Client: The target is fungal ubiquitin-conjugating enzyme E2 2, with this sequence: MSTSARRRLMRDFKRMQTDPPAGVSASPVADNVMVWNAVIIGPADTPFEDGTFRLVMHFEEQYPNKPPGVKFISKMFHPNVYGTGELCLDILQNRWSPTYDVAAILTSIQSLLNDPNTSSPANVEASNLYKDNRREYIKRVRETVEKSWED

The starting minibinder is: SREAFARWIVRLLDKLRRDLAAARARGDTAEVERVQRRIRALFEVFREFFGDFEEGARQVRAFLAAMDWADDR

In silico complex, binder last:
Amino acid sequence: MSTSARRRLMRDFKRMQTDPPAGVSASPVADNVMVWNAVIIGPADTPFEDGTFRLVMHFEEQYPNKPPGVKFISKMFHPNVYGTGELCLDILQNRWSPTYDVAAILTSIQSLLNDPNTSSPANVEASNLYKDNRREYIKRVRETVEKSWED
Amino acid sequence: SREAFARWIVRLLDKLRRDLAAARARGDTAEVERVQRRIRALFEVFREFFGDFEEGARQVRAFLAAMDWADDR
């Protein structure tokens, strides 16, 4: 039986086929339209440049009334990404809107990479380096960029 | 567009193949390894998101049709 969540995900997929945000791609995994693989290529002129950062997105039947779960598979060093790969982003939590789709979510995550929120960090070490030792922060981020190339 | 992203990946892979050849010619072993890792990463992105794209879309349609043919698609 087709559900409203599954119909919305089909529309999101068609939009990703025709007008994706720059530097991102996403598609359902085989055999399950409710789970998607995604990749964000680190934007030029940022510490994340050229990284191939992989994510998984888990949708529930309440989508789009409920946000998906989003988790980095790639190892990340970022103030708003937990060691588990889960990220702290307001549009995936208390500022969610049913008008956001996969493209909007990935665009917001891409923007978060170079505009971290240090007020309530998920990774205190990354947040402290971002604020107090930007050179070391960039070095640590570049290590994750190279690690992303290994898987 | 999605095609523009795919073409960008292909162009970047071509550049990296030339960088690899140059690094090998000058004996820069560390750069050879670095470029190889980057080539592999981009190739896997291309294979995953652009090599299987139509099959993924086909599987999504087939799954929805099998579950709810009343959806007209």
């Amino acid at each position: 039986m087709s559900t409203s969540a599954r119909r919305r995900l089909m529309r999101d997929f068609k939009r990703m086929q025709t007008d994706p945000p720059a530097g991102v791609s996403a598609s359902p995994v085989a055999d399950n339209v409710m789970v998607w693989n995604a990749v964000i290529i680190g934007p030029a002129d940022t510490p994340f440049e050229d990284g191939t950062f992989r994510l998984v997105m888990h949708f529930e039947e309440q989508y789009p009334n409920k946000p998906p779960g989003v988790k980095f598979i790639s190892k990340m060093f970022h103030p708003n990404v937990y060691g588990t790969g889960e990220l702290c982003l307001d549009i995936l939590q208390n500022r969610w809107s049913p008008t956001y789709d996969v493209a909007a979510i990935l665009t917001s995550i891409q923007s978060l990479l170079n505009d971290p929120n240090t007020s309530s960090p998920a990774n205190v070490e990354a947040s402290n380096l971002y604020k107090d030792n930007r050179r070391e922060y960039i070095k640590r981020v570049r290590e994750t960029v190279e690690k992303s190339w290994e898987d | 567009s999605r095609e523009a992203f795919a073409r960008w990946i292909v162009r970047l892979l071509d550049k990296l193949r030339r960088d690899l050849a140059a690094a090998r010619a000058r004996g820069d072993t560390a750069e050879v390894e670095r470029v190889q890792r980057r080539i592999r990463a981009l190739f896997e992105v291309f294979r995953e998101f652009f090599g299987d794209f139509e099959e993924g879309a086909r599987q999504v349609r087939a799954f929805l049709a099998a579950m709810d043919w009343a959806d007209d698609r």

Consultant: Every structure and every effect on binding discussed here is a computational prediction, not a measurement.

Client: The first design makes two binder mutations, p.Arg37Leu and p.Leu64Asp. What do they do?

Consultant: Arg37, in helix 2, forms a salt bridge with target Glu146 and rests against Glu150, while Leu64, in helix 3, touches target Met10. Together the mutations are expected to hurt, so the start remains the current lead. The model cannot place this binder reliably, which leaves no new contacts to interpret and no way to divide the blame.

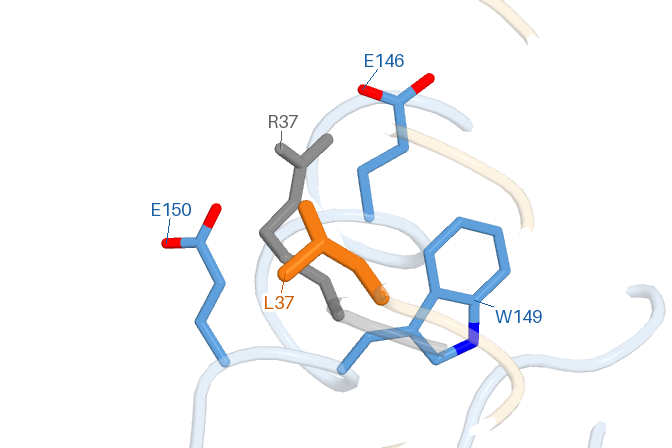
Binder p.Arg37Leu, with the old side chain in gray, the new one in orange, and target Glu146, Trp149 and Glu150 in blue. The close-ups each come from a single predicted structure, whose polar contacts are dashed; the discussion ignores those that don't recur across predictions.

Client: What about p.Arg38His, in helix 2?

Consultant: Arg38 lies against target Asp50 and Trp149 and pairs with the aspartate's charge. With histidine, predicted affinity rises, making this the current lead. His38 keeps both neighbours without the salt bridge. The binder also shifts, and its Arg34 leaves target Glu146, Trp149 and the like-charged Arg142. Relief of that repulsion may contribute.

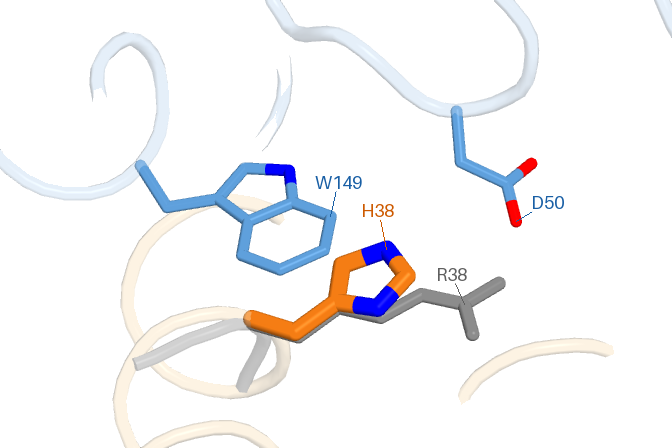
Binder p.Arg38His beside target Asp50 and Trp149.

Client: How does adding p.Glu44Ser and p.Phe63Ile fare?

Consultant: Glu44, in helix 2, only grazes target Arg54, and Phe63, in helix 3, has no lasting target contact. This design is far more likely to bind, by the model, and both mutations carry forward. Ser44 hydrogen-bonds to Arg54, while Ile63 finds no regular partner. The short hydroxyl side chain may suit that spacing better than glutamate, though neither mutation is assessed alone.

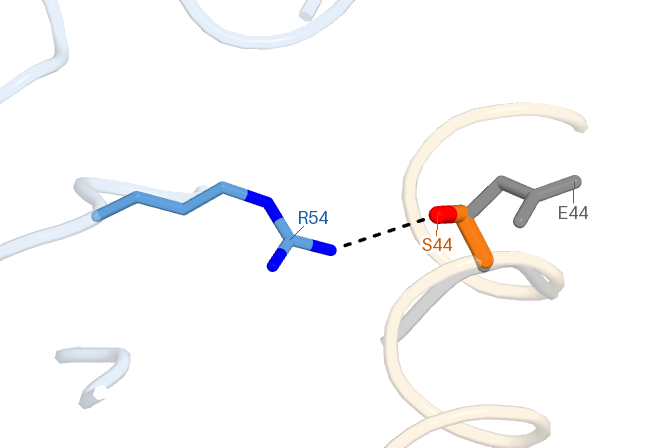
Binder p.Glu44Ser with target Arg54.

Client: And p.Leu12Lys, in helix 1?

Consultant: Leu12 just brushes target Asp50. The mutation is expected to help and joins the current lead. Lys12 forms a salt bridge with Asp50, so the likely benefit is a flexible, positive side chain meeting a carboxylate that leucine cannot complement.

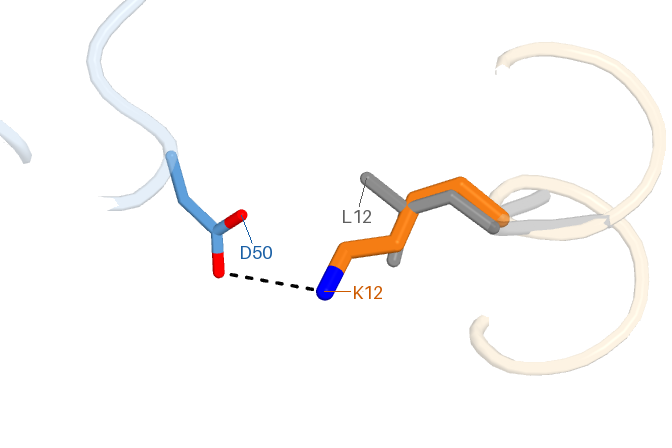
Binder p.Leu12Lys near target Asp50.

Client: What happens with p.Phe53Leu?

Consultant: Phe53 sits in a binder loop, without a consistent target contact. Predicted affinity stays about level, and the current lead keeps phenylalanine. Leucine does not engage the target either, which probably explains the indifference.

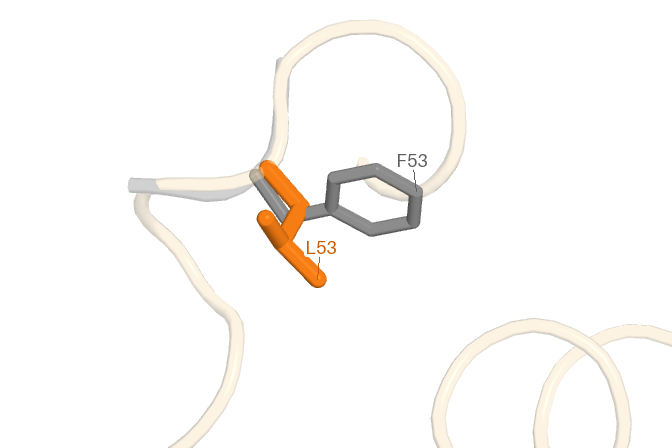
Binder p.Phe53Leu, with no target residue near enough to draw.

Client: Suppose p.Ser1Glu is combined with p.Arg37Leu.

Consultant: Ser1, at the binder's tip, skims target Pro20, and Arg37 now forms salt bridges with both target Glu146 and Glu150. The pair is expected to make little difference and is not kept. Glu1 lightly touches target Gln17, Thr18 and Pro20, while Leu37 rests on target Trp149 and Glu150. Nonpolar contact may offset the lost charge pairing. This also casts suspicion on p.Leu64Asp in the first design, although the surrounding sequence differs.

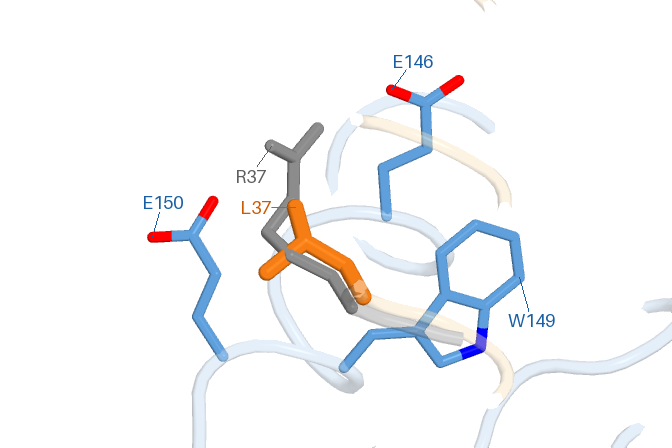
Binder p.Arg37Leu among target Glu146, Trp149 and Glu150.

Client: What does p.Phe5Asp do in helix 1?

Consultant: Phe5 covers target Gly23, Val24, Ser25 and Ile41. Predicted affinity falls, so the current lead stands. Asp5 instead touches target Ala22 and hydrogen-bonds to the Gly23 backbone. The binder shifts: its Lys12 gains a salt bridge to target Glu49, but its Arg2, Val45 and Glu48 lose contacts with target Gln17, Val39 and Asn37, respectively. A small charged group seems a poor substitute for hydrophobic cover over Val24 and Ile41.

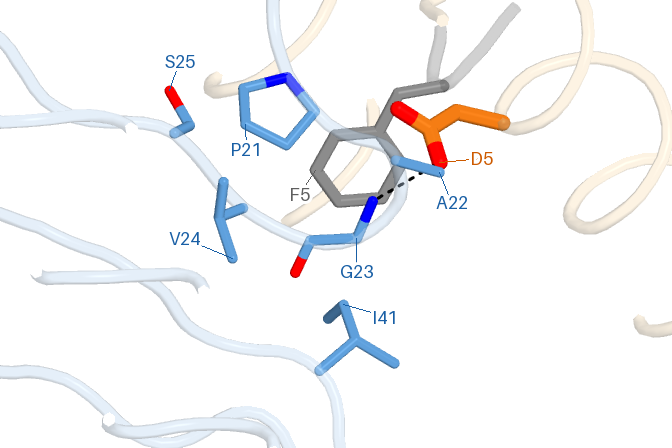
Binder p.Phe5Asp with target Ala22, Gly23, Val24, Ser25 and Ile41.

Client: How about p.Ala41Val with p.Phe49Ser, both in helix 2?

Consultant: Ala41 meets target Trp149, and Phe49 spans the target's strand residues Ser25, Ala26, Asn37, Ala38 and Val39. By the model, this design is far less likely to bind, and it is set aside. Val41 touches target Thr52 as well as Trp149, but Ser49 offers only a hydrogen bond to Ser25. Binder Phe5, Arg37 and Val45 also lose contacts. Removing the broad ring is the likeliest cause, though valine may share responsibility.

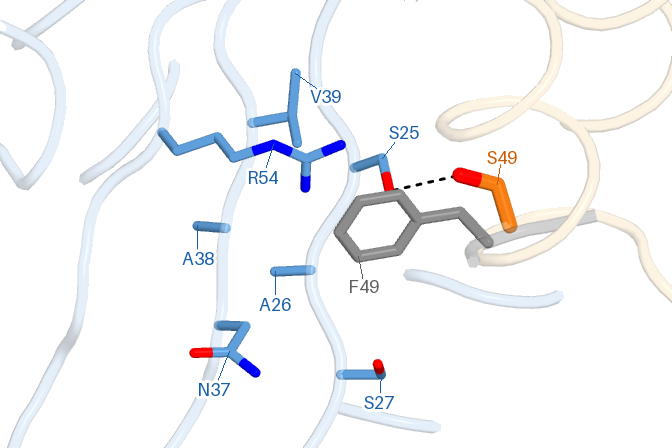
Binder p.Phe49Ser against target Ser25, Ala26, Asn37, Ala38 and Val39.

Client: What comes of p.Phe5Leu plus p.Ala70Pro?

Consultant: Phe5 again starts on target Gly23, Val24, Ser25 and Ile41, while Ala70, in a binder loop, has no stable target partner. Predicted affinity rises, and both mutations enter the current lead. Leu5 keeps all those contacts but Ser25, and Pro70 adds no steady one. Leucine may fit the hydrophobic patch more comfortably, or proline may stiffen the binder's tail; the contacts do not settle which.

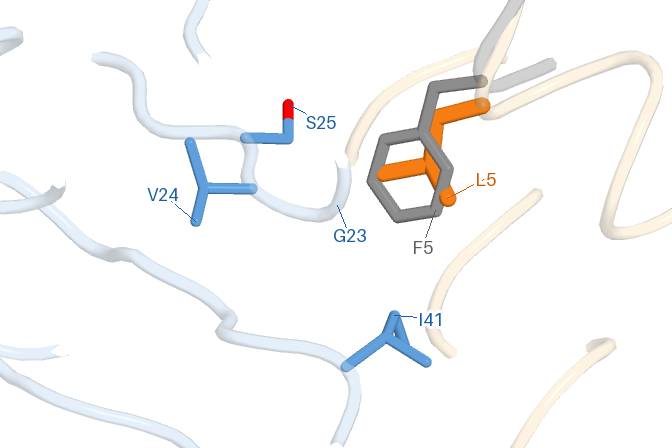
Binder p.Phe5Leu over target Gly23, Val24, Ser25 and Ile41.

Client: And p.Leu42Arg together with p.Phe49Leu?

Consultant: Leu42, in helix 2, scarcely reaches target Thr52, while Phe49 lies across the target's strands. The combination is expected to hurt badly and is dropped. Arg42 gains a salt bridge to target Asp50, but Leu49 retains only target Ser25, and binder Leu5 slips off target Gly23 and Val24. Hydrophobicity alone may be insufficient at position 49, although the arginine's effect cannot be separated out.

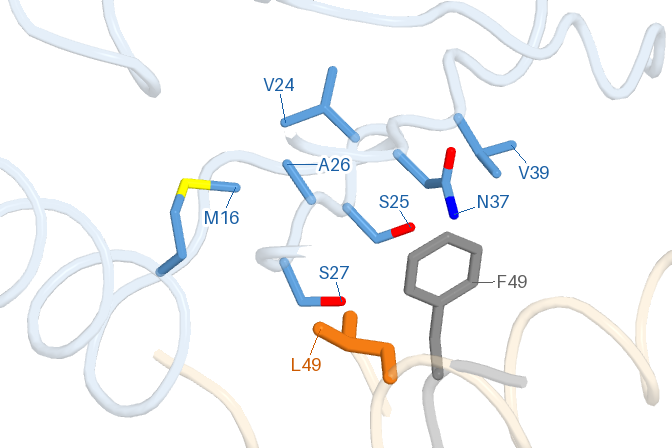
Binder p.Phe49Leu with target Val24, Ser25, Ala26, Asn37 and Val39.

Client: What about p.Ala41Gln by itself?

Consultant: Ala41 puts its methyl group against target Trp149. The model makes the glutamine design less likely to bind, so alanine stays. Gln41 touches target Thr52 and Trp149 and hydrogen-bonds to Thr52 and the Ser148 backbone, while binder Arg37 loses its salt bridge to target Glu146. The new bonds may not repay the cost of stripping water from a larger polar group and fitting it in.

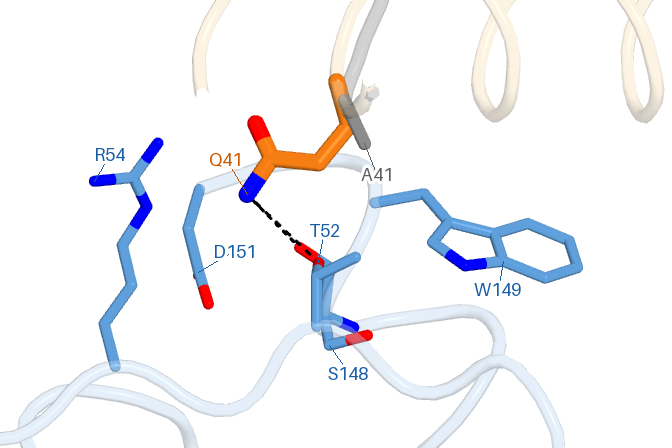
Binder p.Ala41Gln beside target Thr52, Ser148 and Trp149.

Client: How do p.Ser1Thr and p.Arg34Lys compare with the current lead?

Consultant: Ser1 grazes target Thr18 and Pro20. Arg34, in helix 2, is by now back against target Glu146 and Trp149, with a salt bridge to the glutamate. Predicted affinity is essentially unchanged, and neither mutation is adopted. Thr1 makes the same faint contacts, and Lys34 keeps both neighbours. Glu146 loses its salt bridges to binder positions 34 and 37, suggesting these are dispensable here.

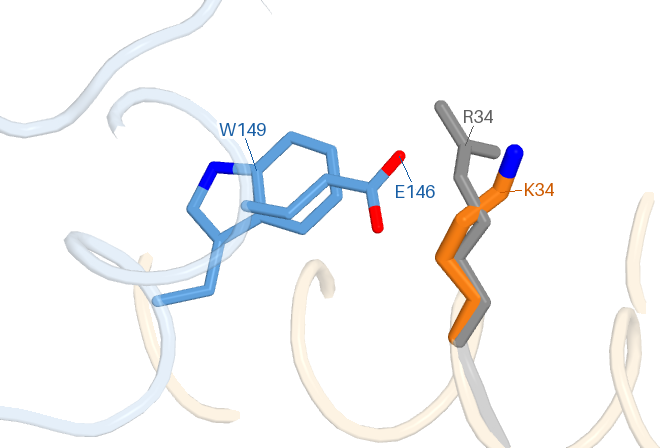
Binder p.Arg34Lys with target Glu146 and Trp149.

Client: What does the model say about p.Phe49Tyr?

Consultant: Phe49 covers target Ser25, Ala26, Asn37, Ala38 and Val39. The design is about as likely to bind, by the model, so phenylalanine remains. Tyr49 covers nearly the same surface and hydrogen-bonds to the backbone of Asn37 and Ala38, while binder Glu48 loses its hydrogen bond to Asn37. The shared aromatic ring appears to be what matters.

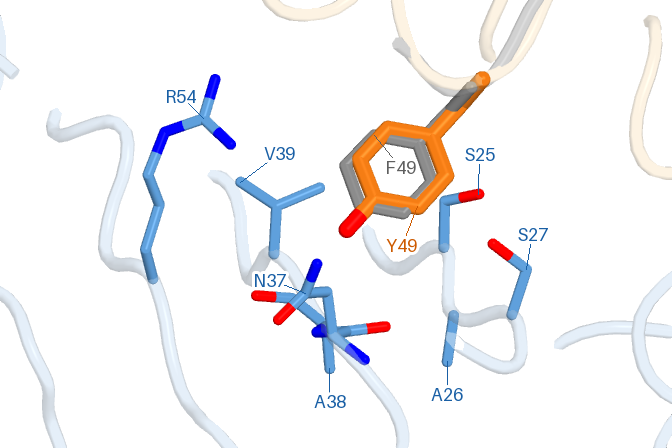
Binder p.Phe49Tyr across target Ser25, Ala26, Asn37, Ala38 and Val39.

Client: And p.Arg34Lys alone?

Consultant: Arg34 leans on target Trp149 and pairs with Glu146. The swap is expected to be roughly neutral and is not carried forward. Lys34 preserves those contacts, this time including the salt bridge, though binder Arg37 loses its own to Glu146. Either long, positive side chain seems adequate.

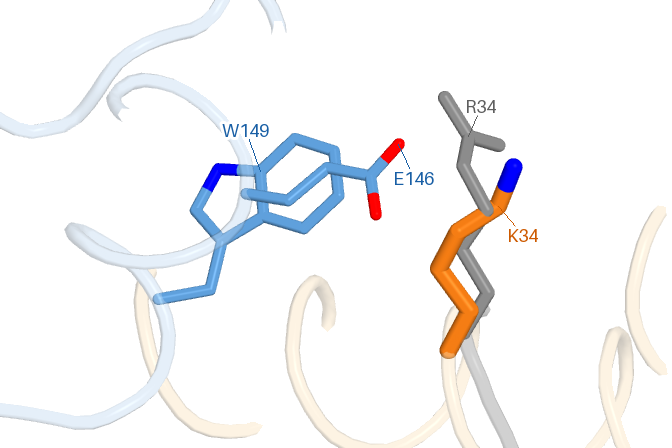
Binder p.Arg34Lys next to target Glu146 and Trp149.

Client: What follows from p.Leu5Trp and p.Val45Leu?

Consultant: Leu5 sits on target Gly23, Val24 and Ile41, and Val45, in helix 2, on target Val39 and Thr52. Predicted affinity falls, leaving the current lead in place. Trp5 still touches Gly23 and Ile41 and hydrogen-bonds to target Ser25 and the Val24 backbone, while Leu45 trades Thr52 for Ile41. Binder Trp8 loses Ile41, and binder Arg2 and Ser44 lose their hydrogen bonds to target Gln17 and Arg54. Extra bulk at either position may displace those neighbours.

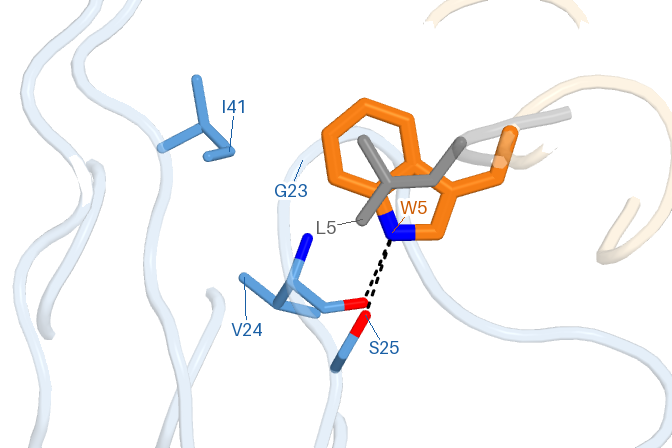
Binder p.Leu5Trp near target Gly23, Val24, Ser25 and Ile41.

Client: How does p.Gly56Glu fare?

Consultant: Gly56, in helix 3, makes no sustained contact with the target. Predicted affinity hardly moves, so glycine stays. Glu56 also lacks a target partner, and although binder Phe50 now reaches target Ser25, that apparently adds little.

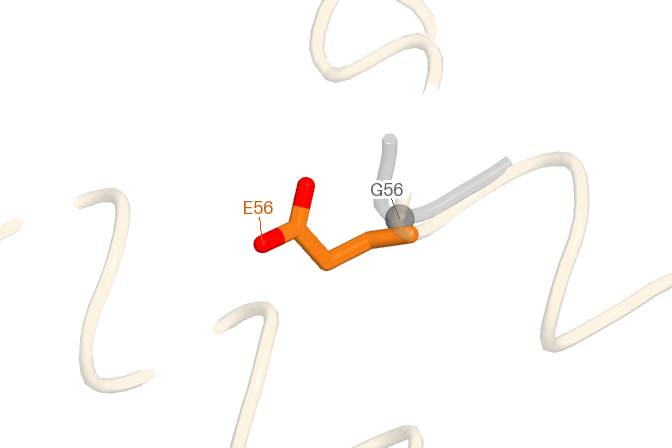
Binder p.Gly56Glu, with no target residue close enough to show.

Client: Which design is best overall?

Consultant: The one carrying p.Phe5Leu, p.Leu12Lys, p.Arg38His, p.Glu44Ser, p.Phe63Ile and p.Ala70Pro. By the model, it is far more likely to bind than the start, and its interface is confidently predicted. Its sequence is: SREALARWIVRKLDKLRRDLAAARARGDTAEVERVQRHIRALFSVFREFFGDFEEGARQVRAILAAMDWPDDR

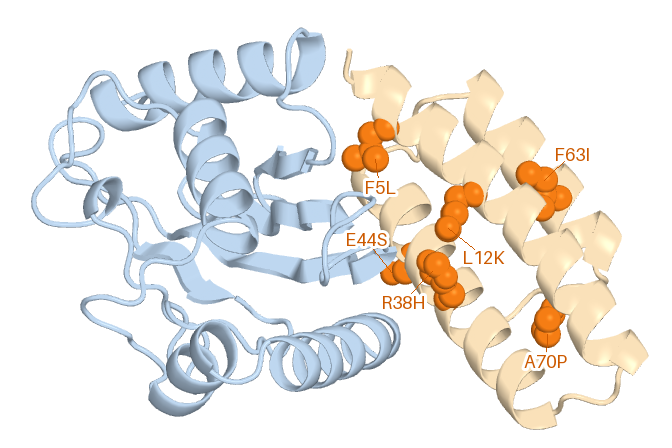
The whole final complex, with the target in pale blue, the binder in pale orange and side chains that differ from the start as orange spheres.

Client: So what does this target want from a binder?

Consultant: The predictions favor hydrophobic cover on the target's strands. That means an aromatic ring at binder position 49, either phenylalanine or tyrosine, over target Ser25, Ala26, Ala38 and Val39. Binder Val45 sits alongside on target Val39 and Thr52, and binder Leu5 and Trp8 cover target Ile41. Against target Trp149, they favor a small alanine at position 41 and histidine over arginine at 38.

Around that core, they favor polar partners: binder Lys12 for target Asp50, and probably binder Ser44, beside Glu48, for target Arg54. Positions 34 and 37 face the target's acidic helix but seem more forgiving. The changes to avoid are aspartate at 5, glutamine at 41, enlarging 5 and 45 together and, judging from paired mutations, losing the ring at 49. An added hydrogen bond or salt bridge does not by itself raise predicted affinity when existing contacts are lost to make it.